# Shaping a nanobody against a DUF551 protein

The target is a DUF551 domain-containing protein from Gammaproteobacteria.

Target sequence: MEWIKCSERLPEIRDDSVIVYFSHGSMDMVHIEDYFCDVPNGEDEHGNQLYIKPYEYRGITHWMDFPQSPTGE

Starting nanobody: QVQLQESGGGLVQAGGSLRLSCAASGSVRRSRPMTWYRQAPGKQREWVATMLPYDFTNYASSVEGRFTLSRDNAKNTVYLQMNSLKPEDTAVYYCNLPRLYGDYWGQGTQVTVSS

Folding the sequences together gives this model.
Amino acid sequence: MEWIKCSERLPEIRDDSVIVYFSHGSMDMVHIEDYFCDVPNGEDEHGNQLYIKPYEYRGITHWMDFPQSPTGE
Amino acid sequence: QVQLQESGGGLVQAGGSLRLSCAASGSVRRSRPMTWYRQAPGKQREWVATMLPYDFTNYASSVEGRFTLSRDNAKNTVYLQMNSLKPEDTAVYYCNLPRLYGDYWGQGTQVTVSS
Repeated sequence: MEWIKCSERLPEIRDDSVIVYFSHGSMDMVHIEDYFCDVPNGEDEHGNQLYIKPYEYRGITHWMDFPQSPTGE
Repeated sequence: QVQLQESGGGLVQAGGSLRLSCAASGSVRRSRPMTWYRQAPGKQREWVATMLPYDFTNYASSVEGRFTLSRDNAKNTVYLQMNSLKPEDTAVYYCNLPRLYGDYWGQGTQVTVSS
């Protein structure tokens, strides 16, 4: 198993989940679409829409796919 | 295939309050972001507020301090509490669930604020 830095590569957007590592040292399972898709958040000084991927806001620094199941699937 | 239903709109005097609801059919994760937009006649759709995963919220400057998002997970519903309403808040309000293959949108609910 190998952690992937979000600064280097994000998971491919799909209807699935990944394991994430928070900067404060905890881990969780998150759904990819909820954390890695652009979401409207804020506006610039000209009124243009700004966007954020929620992993940025939540302090997620790394991710990985789930480990292989006990049965090799 | 999530369907969204906005409700709670209506006619209110300036300074009044309304609570909009965005109810989702099917299972909607508490972490799924949800956004409110509004559109006044002859104007472009305007961002109002966003709920980020686990109830983090952000608001357009025009509504901050007056509008509040909340979520009822048991009902799969996000609420927009609108206080201190102004005539400038008159618009159709839409809720939206961002996702990979296009956003899910409700039909909208009309809010009319009389002076």

Numbering is sequential along each chain and follows no antibody scheme. No experiment supports the structures or outcomes described here; all are computed predictions.

The binder's CDR1 sets Arg29 and Arg32 against an acidic patch, target Glu33 and Asp34. CDR2 lies along target Tyr35, Pro54, Tyr57 and Arg58. Framework Trp47 covers target Asn41 to Glu43 and Gln49, while CDR3 reaches target Ile13 through Leu100.

## Step 1: P53V, N58H

With P53V and N58H, the modelled interface deteriorates. In CDR2, Val53 keeps target Tyr35 but trades Pro54 for Arg58, while His58 retains the hydrogen bond to target Asn41 and adds Tyr57. These contacts do not explain the loss, and the start remains the parent.

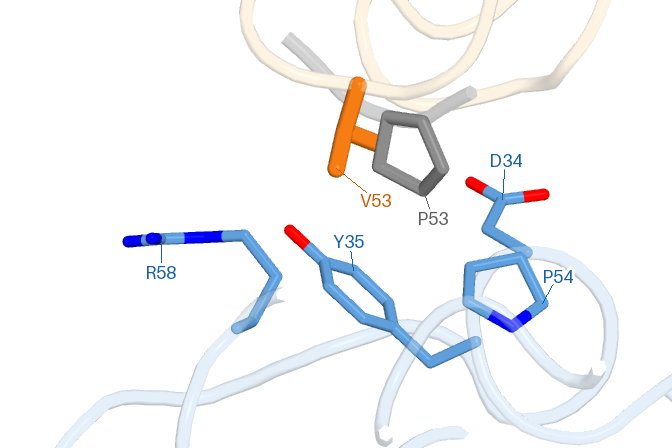
P53V beside target Tyr35, Pro54 and Arg58, with the old side chain gray, the new orange and target residues blue. Each close-up shows one of several predicted models, with close polar atoms joined by dashes; the text goes by what most predictions agree on, which may be fewer bonds.

## Step 2: S31Y, T50R, Y54Q

S31Y, T50R and Y54Q bring a large predicted loss. In the parent, Ser31 hydrogen-bonds to target Asp34, Thr50 to the target Pro40 backbone, and Tyr54 meets target Arg58. The variant cannot be placed reliably, so crowding by the larger tyrosine and arginine is only a guess.

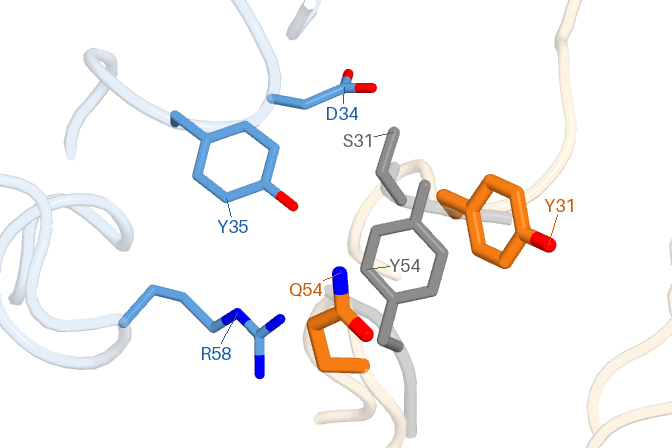
Y54Q and S31Y overlaid on the parent's pose, near target Asp34, Tyr35 and Arg58.

## Step 3: R32H, P33Y

The CDR1 pair R32H and P33Y is predicted to weaken binding sharply. Histidine, shorter and mostly neutral, loses arginine's salt bridges to target Glu33 and Asp34. Binder Tyr33 keeps target Val39 but leaves Asp34. Retreat from the acidic patch is a plausible cause.

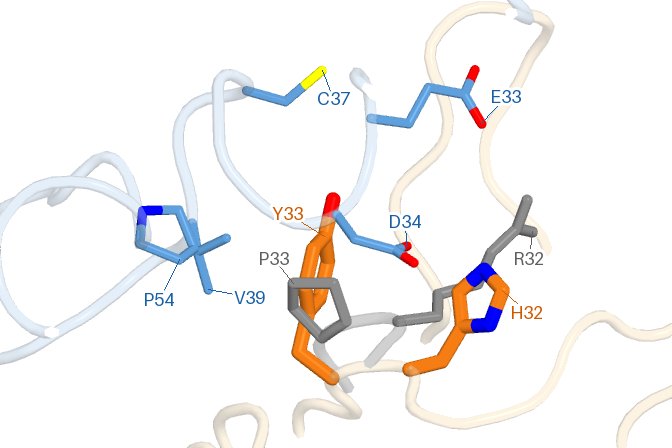
P33Y and R32H with target Glu33, Asp34 and Val39.

## Step 4: R32N, P53R, Y54M

A predicted loss follows R32N, P53R and Y54M. Binder Asn32 replaces the salt bridges with a hydrogen bond to target Asp34. In CDR2, Met54 drops the contact with target Arg58, while Arg53 brings a positive charge near it, probably causing repulsion.

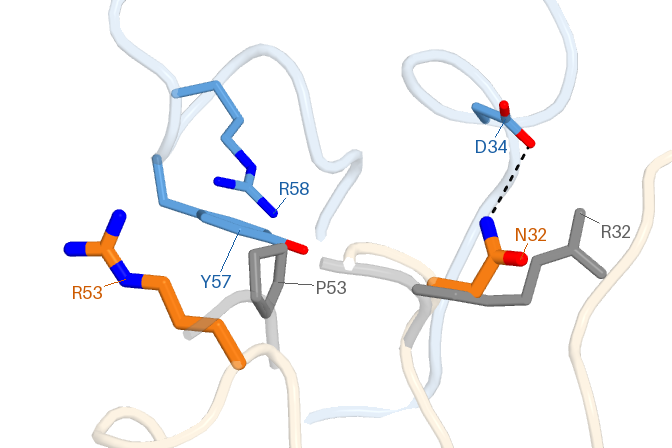
P53R and R32N near target Asp34, Tyr57 and Arg58, with the parent overlaid on the new pose.

## Step 5: R32K, T35D, F56L

R32K, T35D and F56L are predicted to weaken binding. Binder Lys32 bridges only target Glu33. Binder Asp35 and Leu56 loosen from target Pro40 and Tyr57 respectively, and binder Thr50 loses its hydrogen bond. A carboxylate may suit the nonpolar proline ring poorly, though no substitution is isolated.

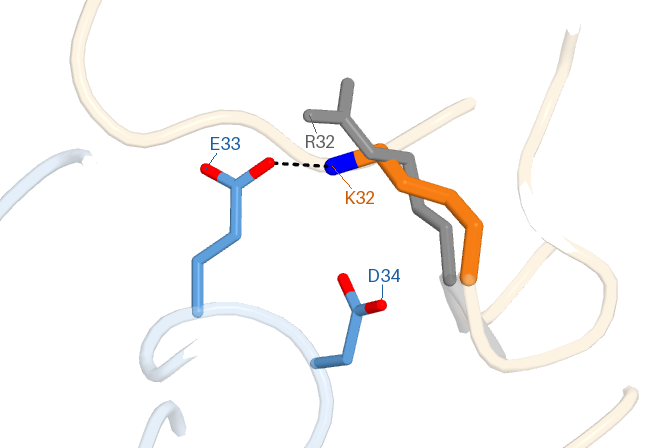
R32K beside target Glu33 and Asp34.

## Step 6: R29V, F56L

The modelled interface deteriorates under R29V and F56L. In CDR1, short, uncharged valine gives up arginine's contact with target His31 and salt bridge to Asp34. Binder Leu56 still rests on target Tyr57, so the clearer disruption lies in CDR1.

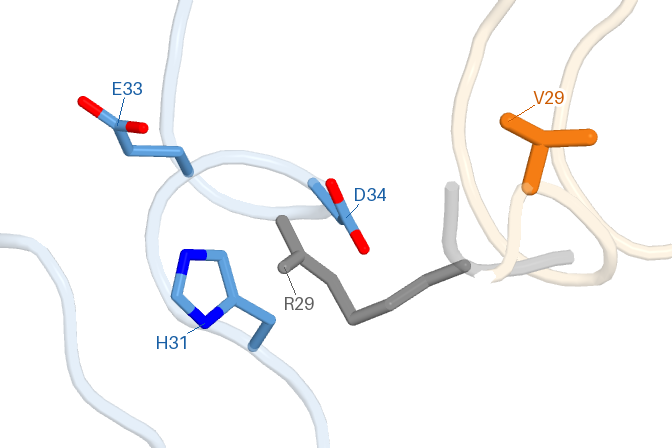
R29V with target His31, Glu33 and Asp34.

## Step 7: S31G, L52F, Y54D

S31G, L52F and Y54D yield a predicted gain, and this variant becomes the parent. Where binder Leu52 met only target Tyr57, the broader phenylalanine also reaches Val39, Asn41 and Ile52. Binder Asp54 adds a salt bridge to target Arg58 and a hydrogen bond to Tyr57. Together these may outweigh the contacts with target Asp34 and Tyr35 that binder Gly31 surrenders.

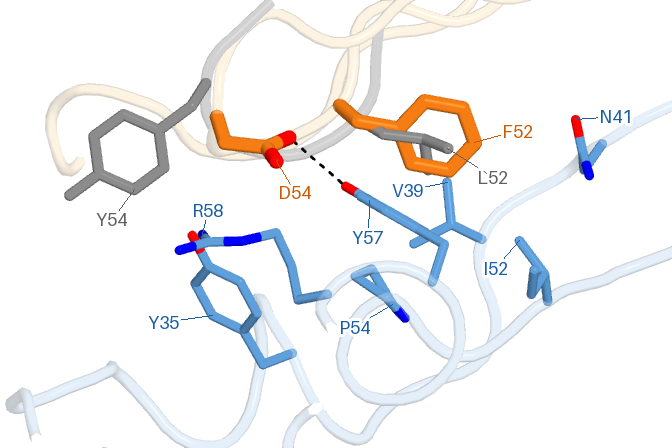
L52F and Y54D among target Val39, Asn41, Ile52, Tyr57 and Arg58.

## Step 8: P33S, P98S

With P33S and P98S, the modelled interface improves, and both are carried forward. CDR1 Ser33 keeps target Val39 but releases Asp34. In CDR3, Ser98 leaves target Pro40, and Arg99 gains target Glu33. Removing rigid prolines may let the loops settle, but the contacts give no clear reason.

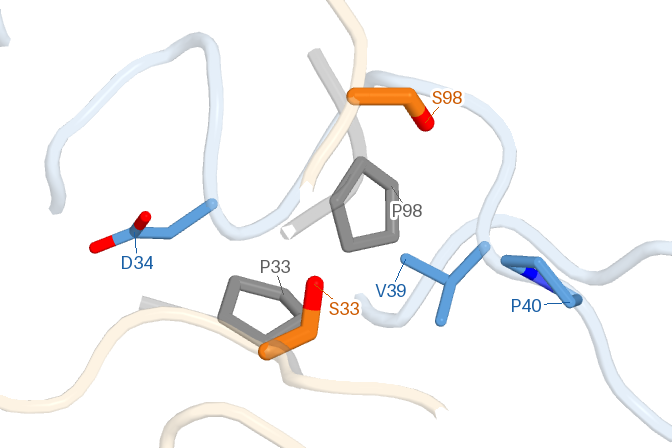
P33S and P98S near target Asp34, Val39 and Pro40.

## Step 9: P53D, D54L, L100H

P53D, D54L and L100H are predicted to weaken binding greatly. Binder Leu54 cannot keep aspartate's polar bonds to target Tyr57 and Arg58, although binder Asp53 takes them over. CDR3 His100 loses the backbone hydrogen bond to target Glu33. With other bonds gained, the size of the loss is unexplained.

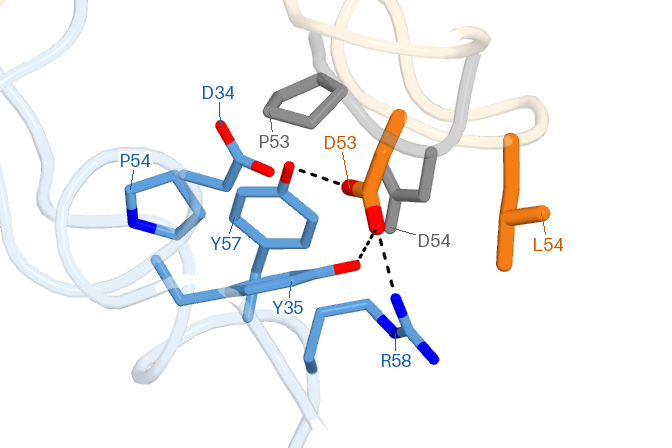
P53D and D54L with target Tyr35, Tyr57 and Arg58.

## Step 10: D54G, S98I, R99K

D54G, S98I and R99K leave predicted binding about level, so the parent stays. Binder Gly54 forfeits the bonds to target Tyr57 and Arg58, and binder Lys99 only grazes target Glu33. Compensation may come from binder Ile98 meeting target Pro40 and from new CDR1 salt bridges.

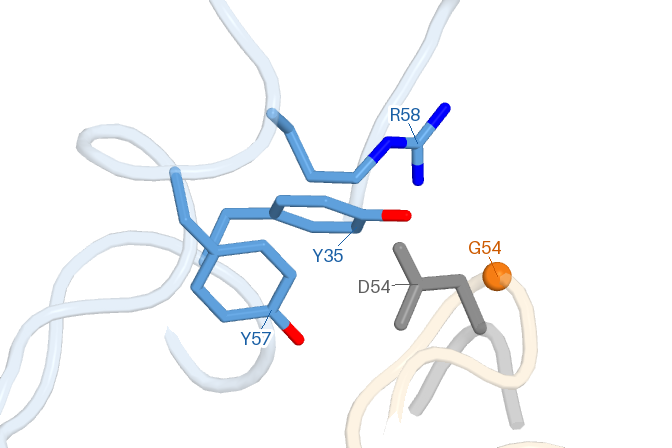
D54G near target Tyr35, Tyr57 and Arg58.

## Step 11: P53A, F56Q

The modelled interface holds steady with P53A and F56Q, and the parent is retained. Binder Ala53 keeps target Asp34 but not Tyr35. Binder Gln56 lies against target Tyr57 as phenylalanine did, suggesting that this contact needs no aromatic ring.

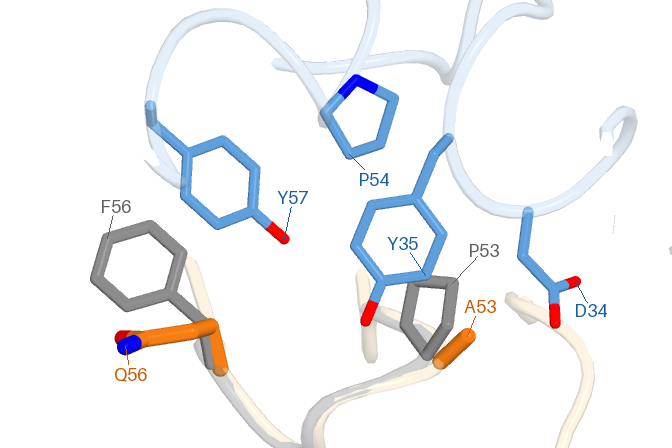
P53A and F56Q beside target Asp34, Tyr35 and Tyr57.

## Step 12: F52R, L100V, Y101D

F52R, L100V and Y101D produce a large predicted loss. Binder Arg52 hydrogen-bonds to target Asn41 but abandons Val39, Ile52 and Pro54, a nonpolar surface probably ill suited to charge. In CDR3, Val100 preserves leucine's contacts, while Asp101 loses a marginal one with target Glu33.

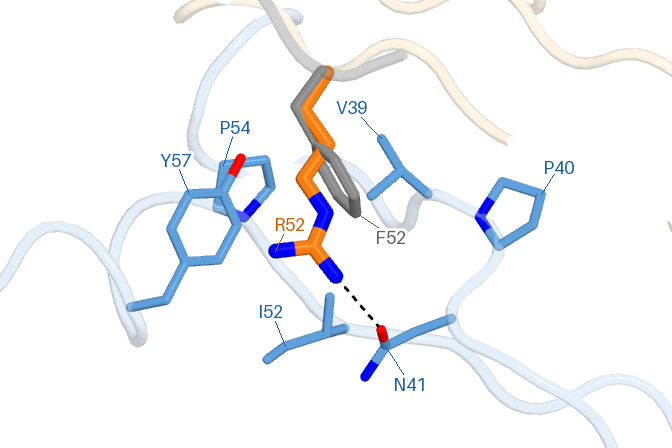
F52R among target Val39, Asn41, Ile52, Pro54 and Tyr57.

## Step 13: R30P, S98V

R30P and S98V make little predicted difference and are not kept. Neither binder position, in CDR1 or CDR3, engages the target consistently before or after, which may explain the tolerance.

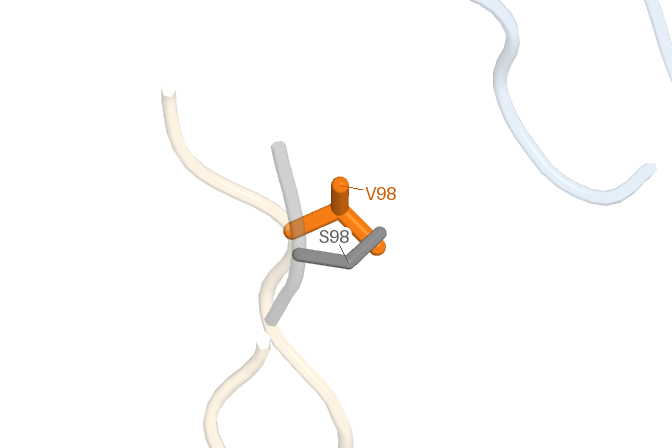
S98V, with no target residue close enough to draw.

## Step 14: F56L, L100F

After F56L and L100F, predicted binding is essentially unchanged, and the parent stands. Binder Leu56 still meets target Tyr57, and binder Phe100 keeps target Ile13 while losing the backbone hydrogen bond to Glu33. That bond therefore seems dispensable.

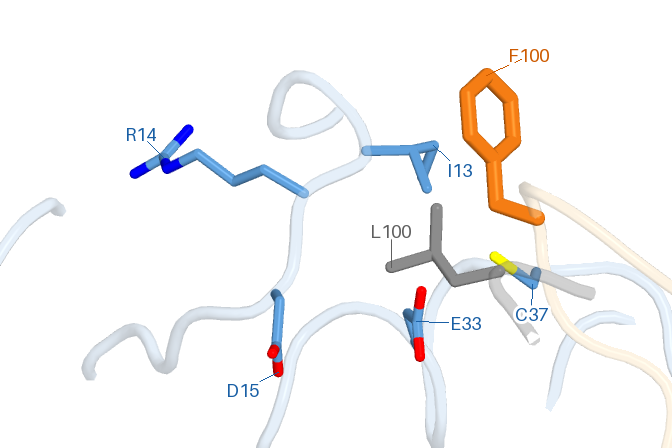
L100F near target Ile13 and Glu33.

## Step 15: R29W, D54M, F56W

R29W, D54M and F56W give a predicted loss. Binder Trp29 loses target His31, Glu33 and Asp34, and binder Met54 exchanges the bonds to target Tyr57 and Arg58 for contact with Tyr35. Binder Trp56 adds target Arg58, apparently too little to replace the missing charge pairs.

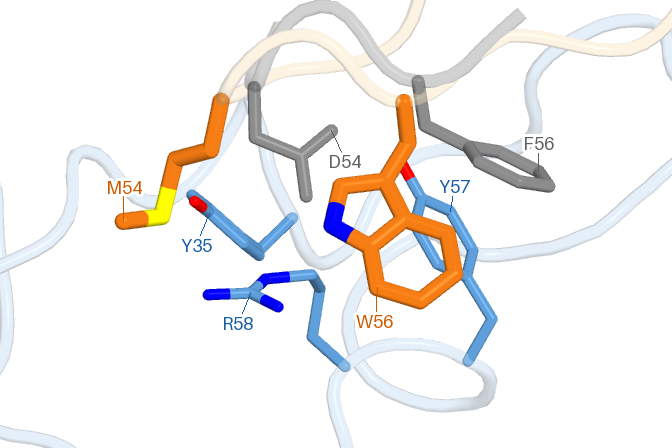
D54M and F56W with target Tyr35, Tyr57 and Arg58.

## Step 16: P53A, F56Q, G102I

P53A, F56Q and G102I are predicted to strengthen binding, making a new parent. The first two were neutral in step 11, which points to G102I. Like the glycine before it, binder Ile102 has no lasting target contact. It may instead reshape CDR3, where Arg99 now forms a salt bridge with target Asp15 and Tyr101 replaces Leu100 against target Ile13.

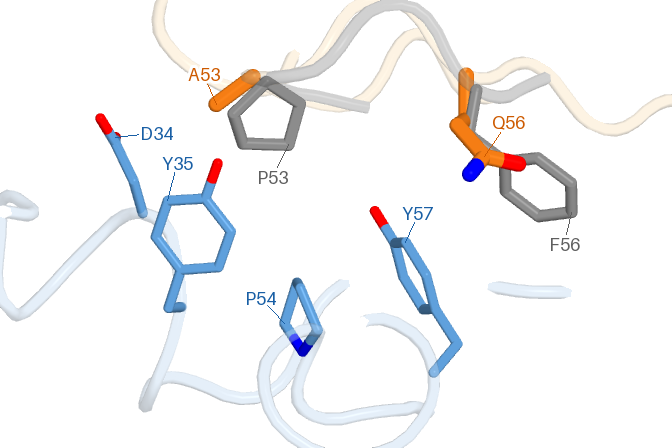
P53A and F56Q near target Asp34, Tyr35 and Tyr57.

## Step 17: F52S, Q56V

F52S and Q56V make the modelled interface deteriorate markedly. Binder Val56 maintains contact with target Tyr57, but the small Ser52 merely brushes target Val39 and Tyr57. Uncovering the surface beneath phenylalanine probably costs much, and framework Tyr37 also loses target Gln49.

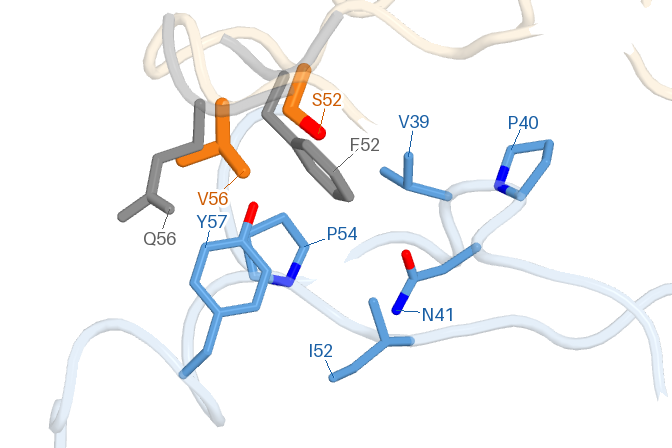
F52S and Q56V among target Val39, Ile52, Pro54 and Tyr57.

## Step 18: R29E, N58H, R99P

For R29E, N58H and R99P, the predicted loss is large. Binder Glu29 loses target His31 and Asp34, plausibly through charge repulsion. The pose changes: binder His58 moves from target Asn41 to Tyr57 and Arg58, and binder Pro99 trades the salt bridge with target Asp15 for contact with Cys37 and Val39.

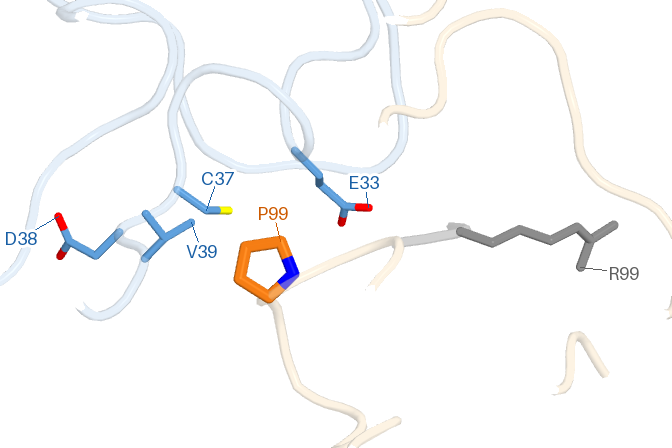
R99P near target Cys37 and Val39, with the parent overlaid on the new pose.

## Step 19: R32W, S33N, D54E

R32W, S33N and D54E are predicted to weaken binding. Binder Trp32 loses the salt bridge to target Glu33, which a hydrogen bond from binder Asn33 to the target Asp34 backbone may not offset. The longer Glu54 keeps target Arg58 but shifts its hydrogen bond from Tyr57 to Tyr35.

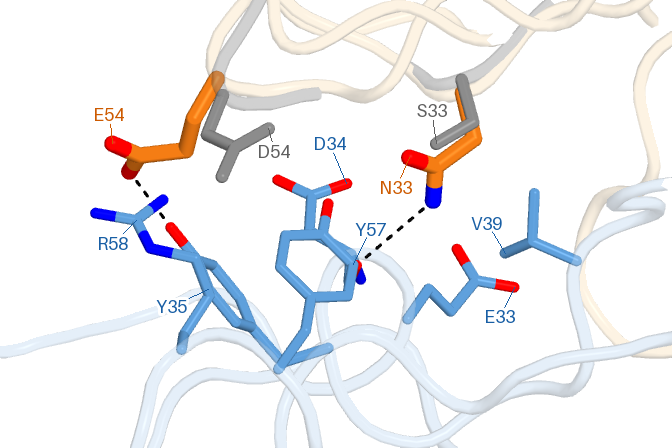
D54E and S33N with target Asp34, Tyr35, Tyr57 and Arg58.

## What the target asks of a binder

The best design comes from step 16, a large predicted gain over the start. It carries S31G, P33S, L52F, P53A, Y54D, F56Q, P98S and G102I.

Final sequence: QVQLQESGGGLVQAGGSLRLSCAASGSVRRGRSMTWYRQAPGKQREWVATMFADDQTNYASSVEGRFTLSRDNAKNTVYLQMNSLKPEDTAVYYCNLSRLYIDYWGQGTQVTVSS

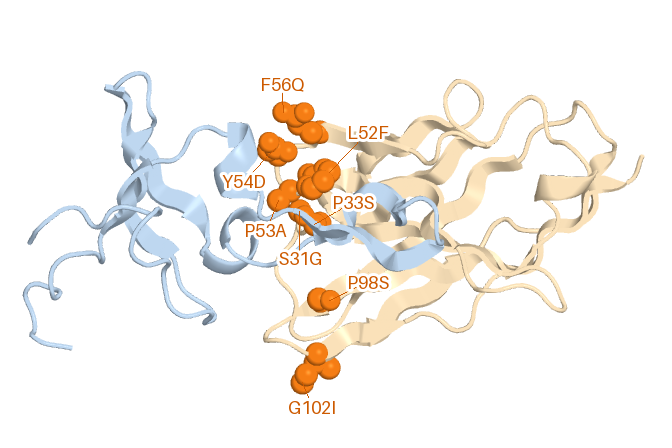
The final complex, with the target pale blue, the binder pale orange and side chains changed from the start as orange spheres.

Because substitutions came in groups, these preferences are inferences. The predictions favor phenylalanine at binder position 52, covering target Val39, Asn41, Ile52, Pro54 and Tyr57, and arginines at 29 and 32 facing target Glu33 and Asp34. Aspartate at binder position 54 suits target Arg58, though its removal can be offset.

Binder Trp47, Thr50 and Asn58 hold the target strand around Asn41, and binder Ile102 appears to help CDR3 reach target Ile13 and Asp15. Binder positions 56 and 98 accept varied side chains.

The predictions disfavor a small or charged residue at binder position 52, positive charge beside target Arg58, and replacement of binder Arg29 or Arg32.